# Designing a minibinder for an Allofrancisella cysteine hydrolase

The target is a cysteine hydrolase from Allofrancisella.

Target sequence: MVKKVLLSIDFINEIVHPEGKLAAKFIPNLVKNDVIENANLAISKARANDIQVIHVKVGFSANYIECPENSPIFSNAKKFNALELGKWGTKIYDQIDVKANDHIVIKHRISAFYNTDLECVLKANDFKDIIIMGVSTDMAVELTAREAHDRDYNVTVLEDACTTYSEAAHVASINNINRVASVKTVGQWLI

Starting binder: SRLIRELYRFLEDMDEEEIAKFLRKFAKYPGMSPNSDKFREFVIRIFEEYGGNEVLAEVLRLLSQ

Here is the predicted structure of the unmutated complex.
């Protein structure tokens, strides 16, 4: 049996909570498309099938030493005190079903692979099938899916447990992802 | 607020039924401030334009929880 892992990417307060400093552009589609509910359904399915859950969090140290100065996506994090590890903004949104046996991966860039312990965990546990959900579809989810593909993992993206700032951007990203990964709804997954 | 601006942009092409459906879901999204004056004003303004006193009352009740 091929071992599976579920990556739950960036369901943190800063990104998905109404008071999150980076959340405003994501909240309308998170609400409209029930993305949090669908993410929890995916987590429930993972637990029922003995699939490891990994929560991925983007963040920076209190002094922001990992934060690039000239990054359009990250450079303002220091200015606004956003994405500080150990603070409320980088805690997982309390509506996400987190359990003690879940693993946490900290990242400092868009990809879940780049300079993280993710691939160490994947190799040590012989995980071959990676299932991905999270925020945002066109950035962290898409880049992680592409990098997993290029590392010879089998990749599935759960499209209704992902979102970005617009439906058009989401659909375009899903079309790109489907060139290198399976795309399913959570309902279609594990049937 | 930036969330309010994103909401106006998001809703601009929706009809009254779609807006009502969305606002009911939005009011239930955990972490909405029940006493946000700006959000309350936004909801009231939307329903003044479209009429829907039952939906307005339901959304305001949800925001108070």

All structures and binding changes here are computed rather than measured, and reflect how a structure prediction model rates each variant's interface.

## The contact helices and the scaffold behind them

Step 1. With the starting binder as the reference, the design to beat, what does R2→S/F22→L do?

Prediction: The variant is predicted to bind worse. In binder helix 2, F22 lies against target P28, V31 and K32, whereas leucine reaches only K32. In helix 1, S2 just grazes target A24, where arginine rested. Lost packing is a plausible cause.

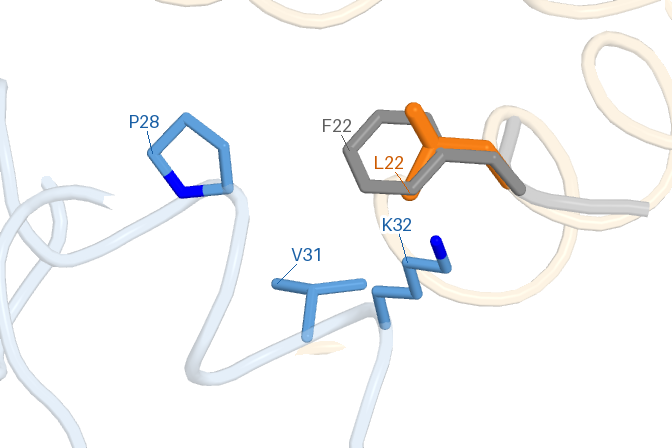
F22→L beside target P28, V31 and K32, with the old side chain gray, the new one orange and target residues blue. In every panel, a dashed line is a polar contact in that particular model; the description keeps to bonds found in a majority of the models.

Step 2. How does P34→S/L60→Y compare with the reference?

Prediction: It comes out about level and is not kept. Binder position 34 is in a loop and position 60 in helix 4, and neither has a lasting contact with the target before or after.

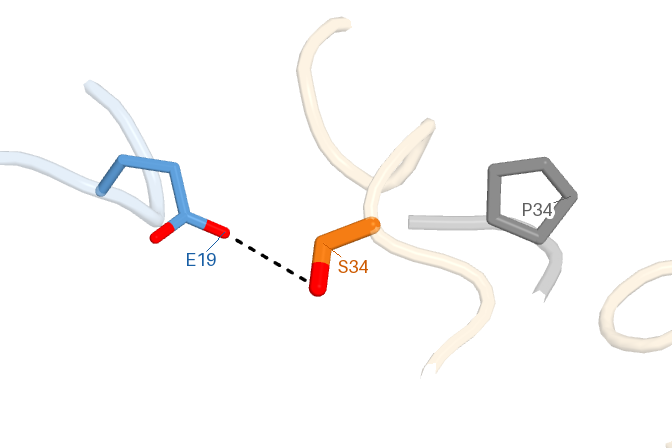
P34→S near target E19, with the old binder laid onto the new pose.

Step 3. What follows from the binder mutations E6→Y/K25→R?

Prediction: The modelled interaction gets weaker. Binder Y6 meets target A24 and K25, as glutamate did. Binder R25, still positive, keeps the salt bridge to target D34 and the hydrogen bond to the backbone of target K32. These unchanged contacts do not explain the decline.

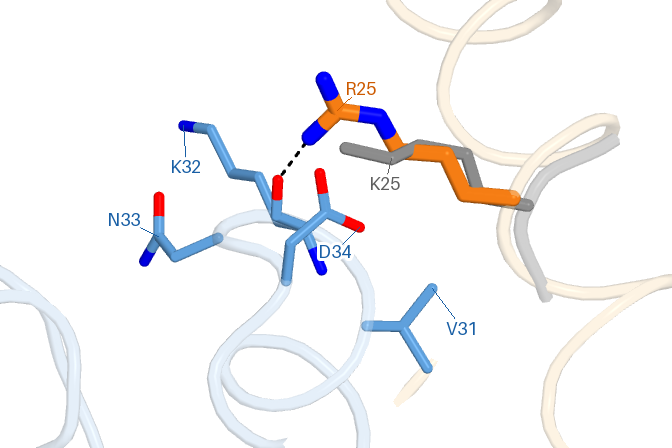
Binder K25→R with target V31, K32, N33 and D34.

Step 4. What happens with R2→I/F10→Q, both in helix 1?

Prediction: This is a far poorer predicted binder. Binder I2 preserves the contact with target A24. Binder Q10 still meets target P28 and adds a hydrogen bond to target N29, but loses the ring's packing against target K32. A polar amide may be a poor substitute for a broad nonpolar face, though neither mutation is tested alone.

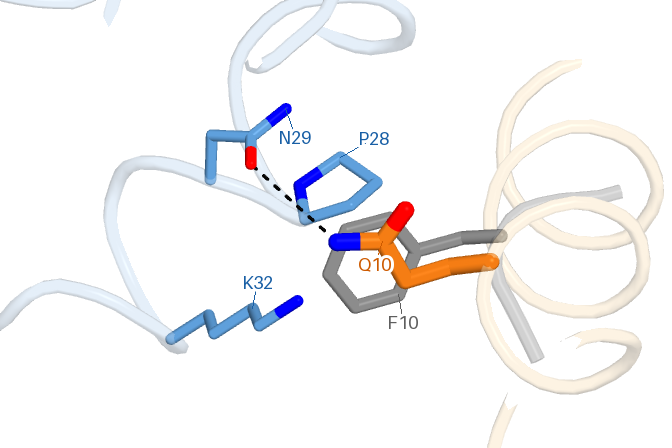
F10→Q with target P28, N29 and K32.

Step 5. How does F39→L/V55→Y fare?

Prediction: It comes out ahead and becomes the reference, carrying both mutations forward. Binder positions 39, in helix 3, and 55, in helix 4, make no consistent target contact in either form. The contacts leave the gain unexplained, although an effect on the binder's own fold is possible.

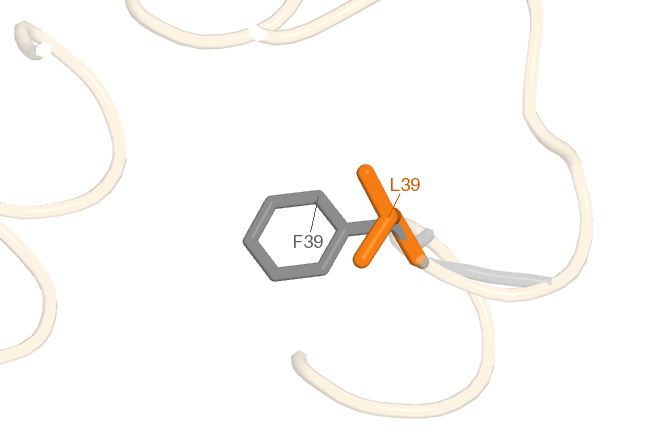
F39→L, with no target residue near enough to draw.

Step 6. What is the effect of E6→V/F22→D?

Prediction: The modelled interaction gets much weaker. Binder V6 lets go of target A24 and K25, and D22 keeps only a faint touch on target K32. The pose shifts: binder R2 and L3 lose their contacts, while binder F26 and F42 meet target I27 and binder K38 meets target E19. A small charged side chain probably suits the nonpolar target P28 and V31 poorly, but V6 may also contribute.

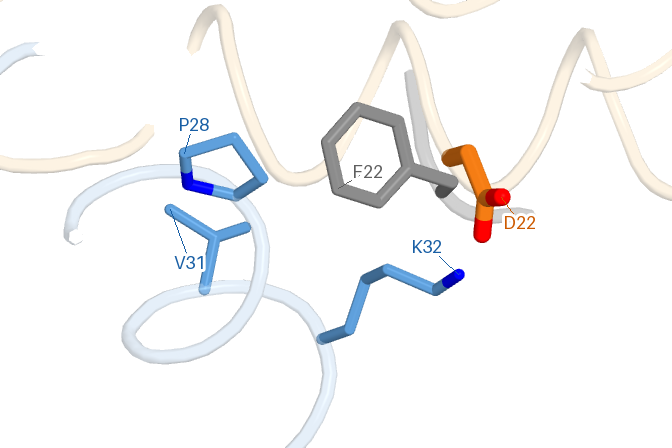
F22→D with target P28, V31 and K32.

Step 7. Where does F26→L/P34→S place the design?

Prediction: It is a better predicted binder, and both mutations enter the reference. Binder L26, in helix 2, rests on target V31 as phenylalanine did, so this contact needs no aromatic ring. Binder position 34 stays out of the interface. Leucine may fit more comfortably, since P34→S was part of the neutral pair in step 2, but no variant isolates it.

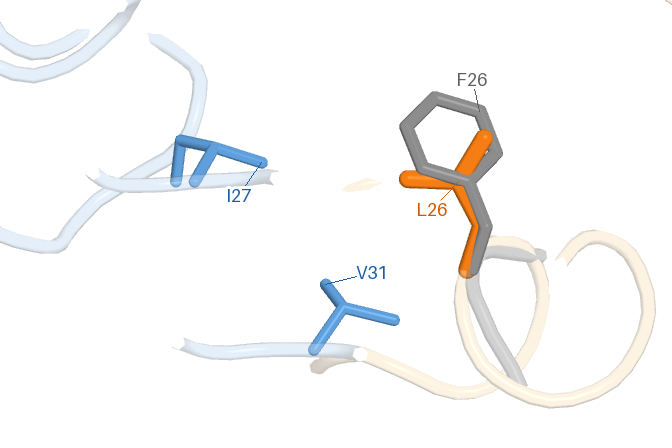
F26→L with target I27 and V31.

## Helix 1 and the loop after helix 2

Step 8. What does E6→A/L7→S do?

Prediction: The variant falls behind the reference. Binder A6 trades target A24 and K25 for target Y165. Binder L7 only brushed target P28, whereas S7 meets target K25 and P28 and forms a backbone-to-backbone hydrogen bond with Y165. Binder L3 moves from target A24 and I27 to target K25 and Y165, and binder I4 replaces R2 against A24. Helix 1 seems to settle into a less favorable arrangement despite its new contacts.

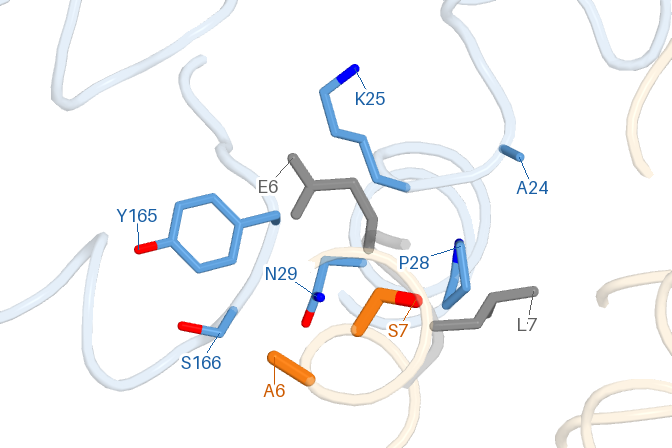
E6→A/L7→S near target A24, K25, P28 and Y165, with the old binder laid onto the new pose.

Step 9. What comes of R2→A/E6→A?

Prediction: Modelled binding is about unchanged, and the reference stays. Both alanines just graze target A24, and binder A6 also brushes target P28 while losing target K25. The long, charged side chains at these two positions appear to be dispensable.

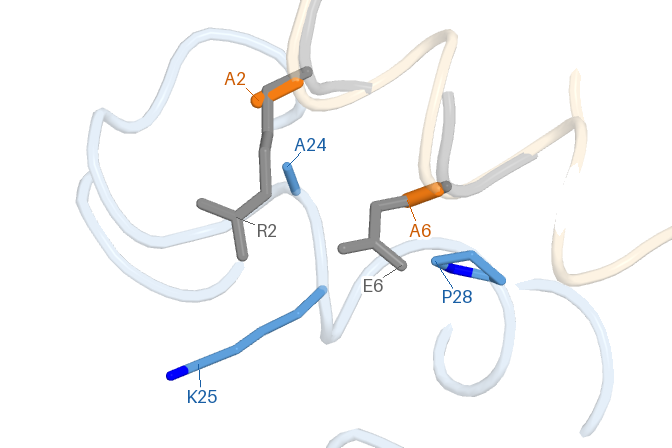
R2→A/E6→A with target A24, K25 and P28.

Step 10. How does E6→A/P30→V compare?

Prediction: It is predicted to bind far worse. The binder's loop residue P30 hydrogen-bonds through its backbone to target Y93 and lies against target Q95. Valine gives up both and meets target P18, which binder M32 now leaves. Binder A6 retains only target A24, and R2 loses that contact. Since step 9 tolerated E6→A, suspicion falls on the loss of proline, whose ring may hold the loop in shape.

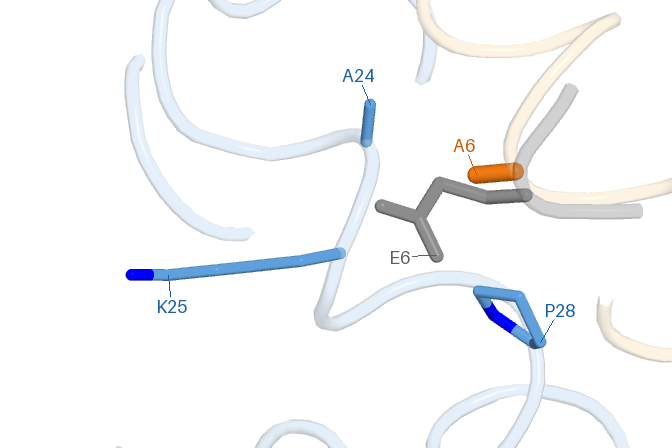
E6→A with target A24, K25 and P28.

Step 11. What happens with F10→M/G31→A?

Prediction: The result is a poorer predicted binder. Binder M10 keeps the ring's partners, target P28, N29 and K32, and binder E6 and L7 gain packing against P28. In the loop, binder G31 skims target H17, P18 and E19, while alanine presses on H17. The contacts show no clear cause, though methionine's flexibility or the loss of glycine's backbone freedom could matter.

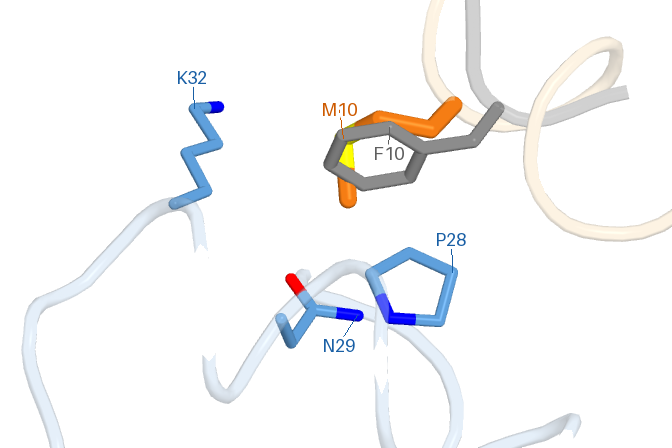
F10→M with target P28, N29 and K32.

## Helix 2 and its neighbors

Step 12. What is the effect of K21→R/S36→L?

Prediction: The modelled interaction weakens. Neither binder position 21, in helix 2, nor 36, in a loop, holds a target contact before or after. Yet binder L3 loses target A24 and binder Y29 loses target L30, which suggests an indirect change in how the binder sits.

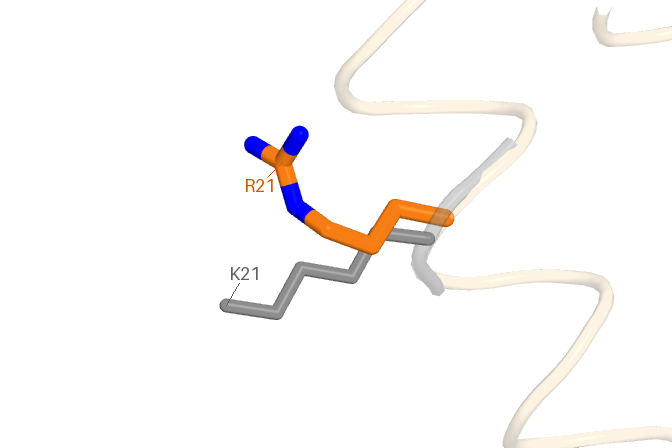
K21→R, with no target residue close enough to show.

Step 13. How does F22→W/G31→D fare?

Prediction: It comes out far behind. The model cannot place this binder reliably, so its new contacts are unknown. Tryptophan might be too bulky for the site F22 fills on target P28, V31 and K32, and aspartate might be repelled by target E19, but both ideas are conjecture.

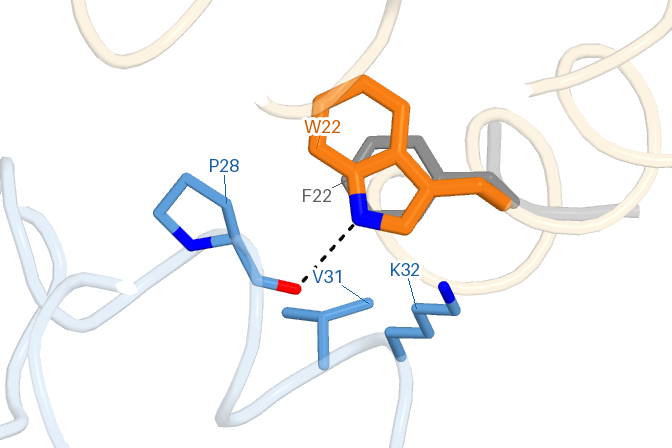
F22→W with target P28, V31 and K32.

## Around the target's P28 helix and P18 loop

Step 14. What follows from L7→Y/F10→L?

Prediction: The design is predicted to bind much worse. Binder Y7 sits more fully on target P28 than leucine did, while L10 keeps target P28 and K32 but loses N29. Binder L3, E6 and Y29 also lose target I27, A24 and L30, respectively. As in steps 4 and 11, removing F10 accompanies a decline, suggesting that its flat ring offers something beyond hydrophobicity.

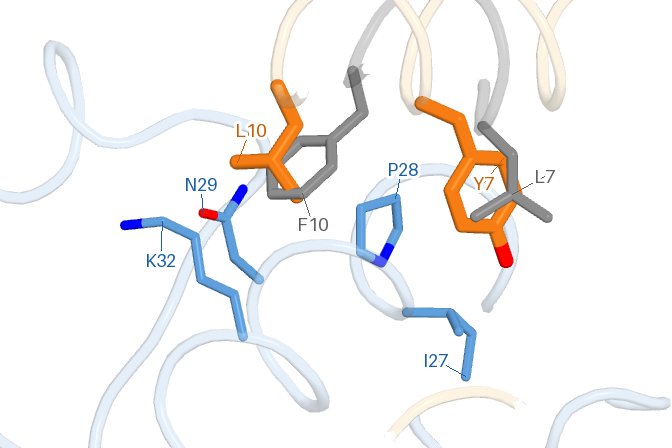
L7→Y/F10→L with target I27, P28, N29 and K32.

Step 15. What does L26→V/G31→R do?

Prediction: The modelled interaction becomes far weaker. The shorter binder V26 scarcely reaches target V31, and R31 puts a long side chain against target H17, where glycine only skimmed the surface. Thinner packing, a disturbed loop or both could be responsible.

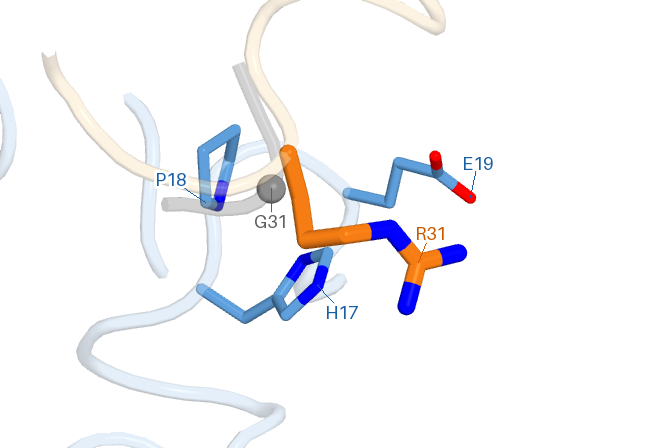
G31→R with target H17, P18 and E19.

Step 16. Where do the binder mutations E6→P/K25→Y place the design?

Prediction: It lands far behind the reference, with no trustworthy pose from which to read contacts. Proline may distort helix 1, since it lacks a backbone hydrogen-bond donor. Tyrosine lacks the charge that binder K25 uses to pair with target D34. Either could account for the result.

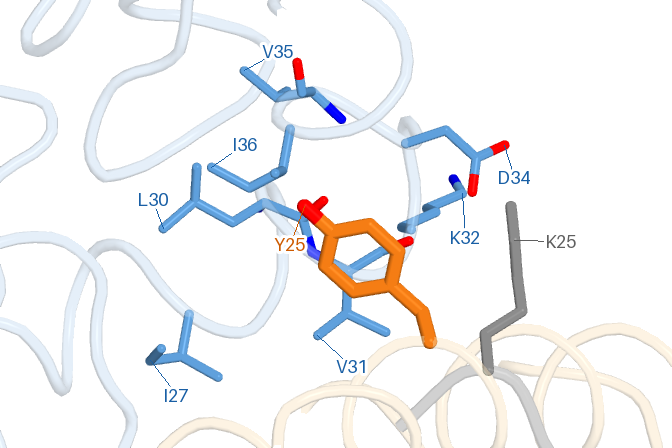
Binder K25→Y near target V31, K32 and D34, with the variant laid onto the earlier design's pose.

Step 17. What comes of E6→L/G31→M?

Prediction: This is a much poorer predicted binder. Binder L6 keeps target A24 and K25, and M31 rests on target P18. Binder L7 and K25 gain packing on target P28 and D34, respectively, but binder Y29 loses target L30. Every variant replacing G31 falls behind, which hints that the loop needs glycine, although each carries a second mutation.

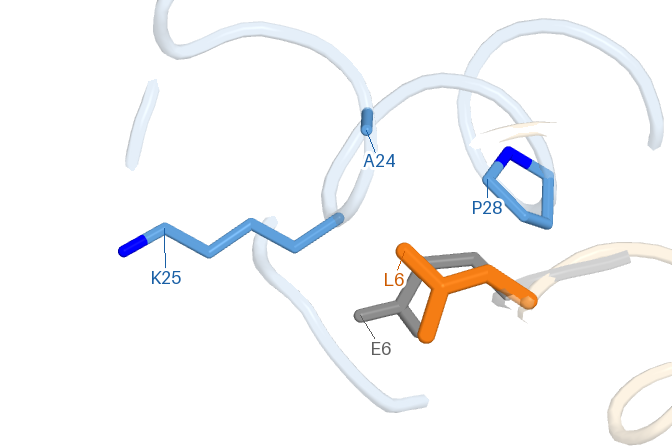
E6→L with target A24, K25 and P28.

## The whole interface

The best design is the reference from step 7, which carries F26→L/P34→S/F39→L/V55→Y. It is predicted to bind far better than the start, and its interface is modelled with confidence.

Final binder: SRLIRELYRFLEDMDEEEIAKFLRKLAKYPGMSSNSDKLREFVIRIFEEYGGNEYLAEVLRLLSQ

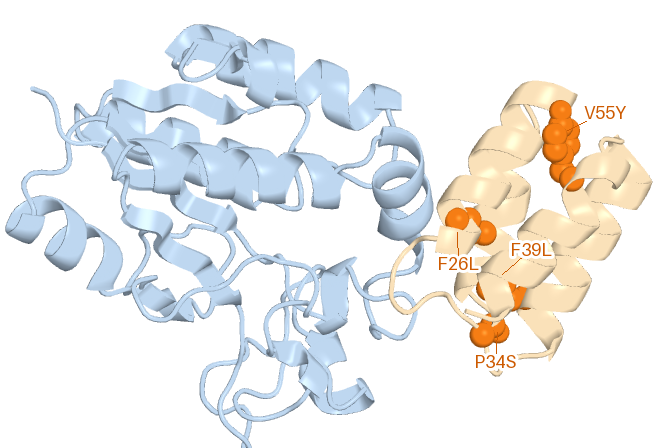
The final complex, with the target pale blue, the binder pale orange and the side chains that differ from the start as orange spheres.

The predictions favor a nonpolar face against the target helix that runs from A24 to K32. Binder F10 and F22 both cover target P28 and K32, supported by binder L3 on target A24 and I27, binder M14 on target K32, and binder L26 on target V31. The favored side chains are phenylalanine at 10 and 22 and leucine at 26. At the edge, binder K25 supplies a positive charge for target D34 and a hydrogen bond to the backbone of target K32.

They also favor leaving the binder's loop from Y29 to M32 intact. Y29, never mutated here, hydrogen-bonds to the backbone of target V16 and nestles among target P18, I27, L30, V31, I36 and Y93. Binder P30 engages target Y93 and Q95, G31 passes close to the target loop, and M32 covers target P18.

Because the mutations come in pairs, these preferences are inferences. The predictions argue against replacing binder F10, F22, K25, P30 or G31, shortening L26, or putting proline in helix 1. Binder positions 2 and 6 tolerate alanine together, while positions outside the interface deserve attention because changes there can move predicted binding either way.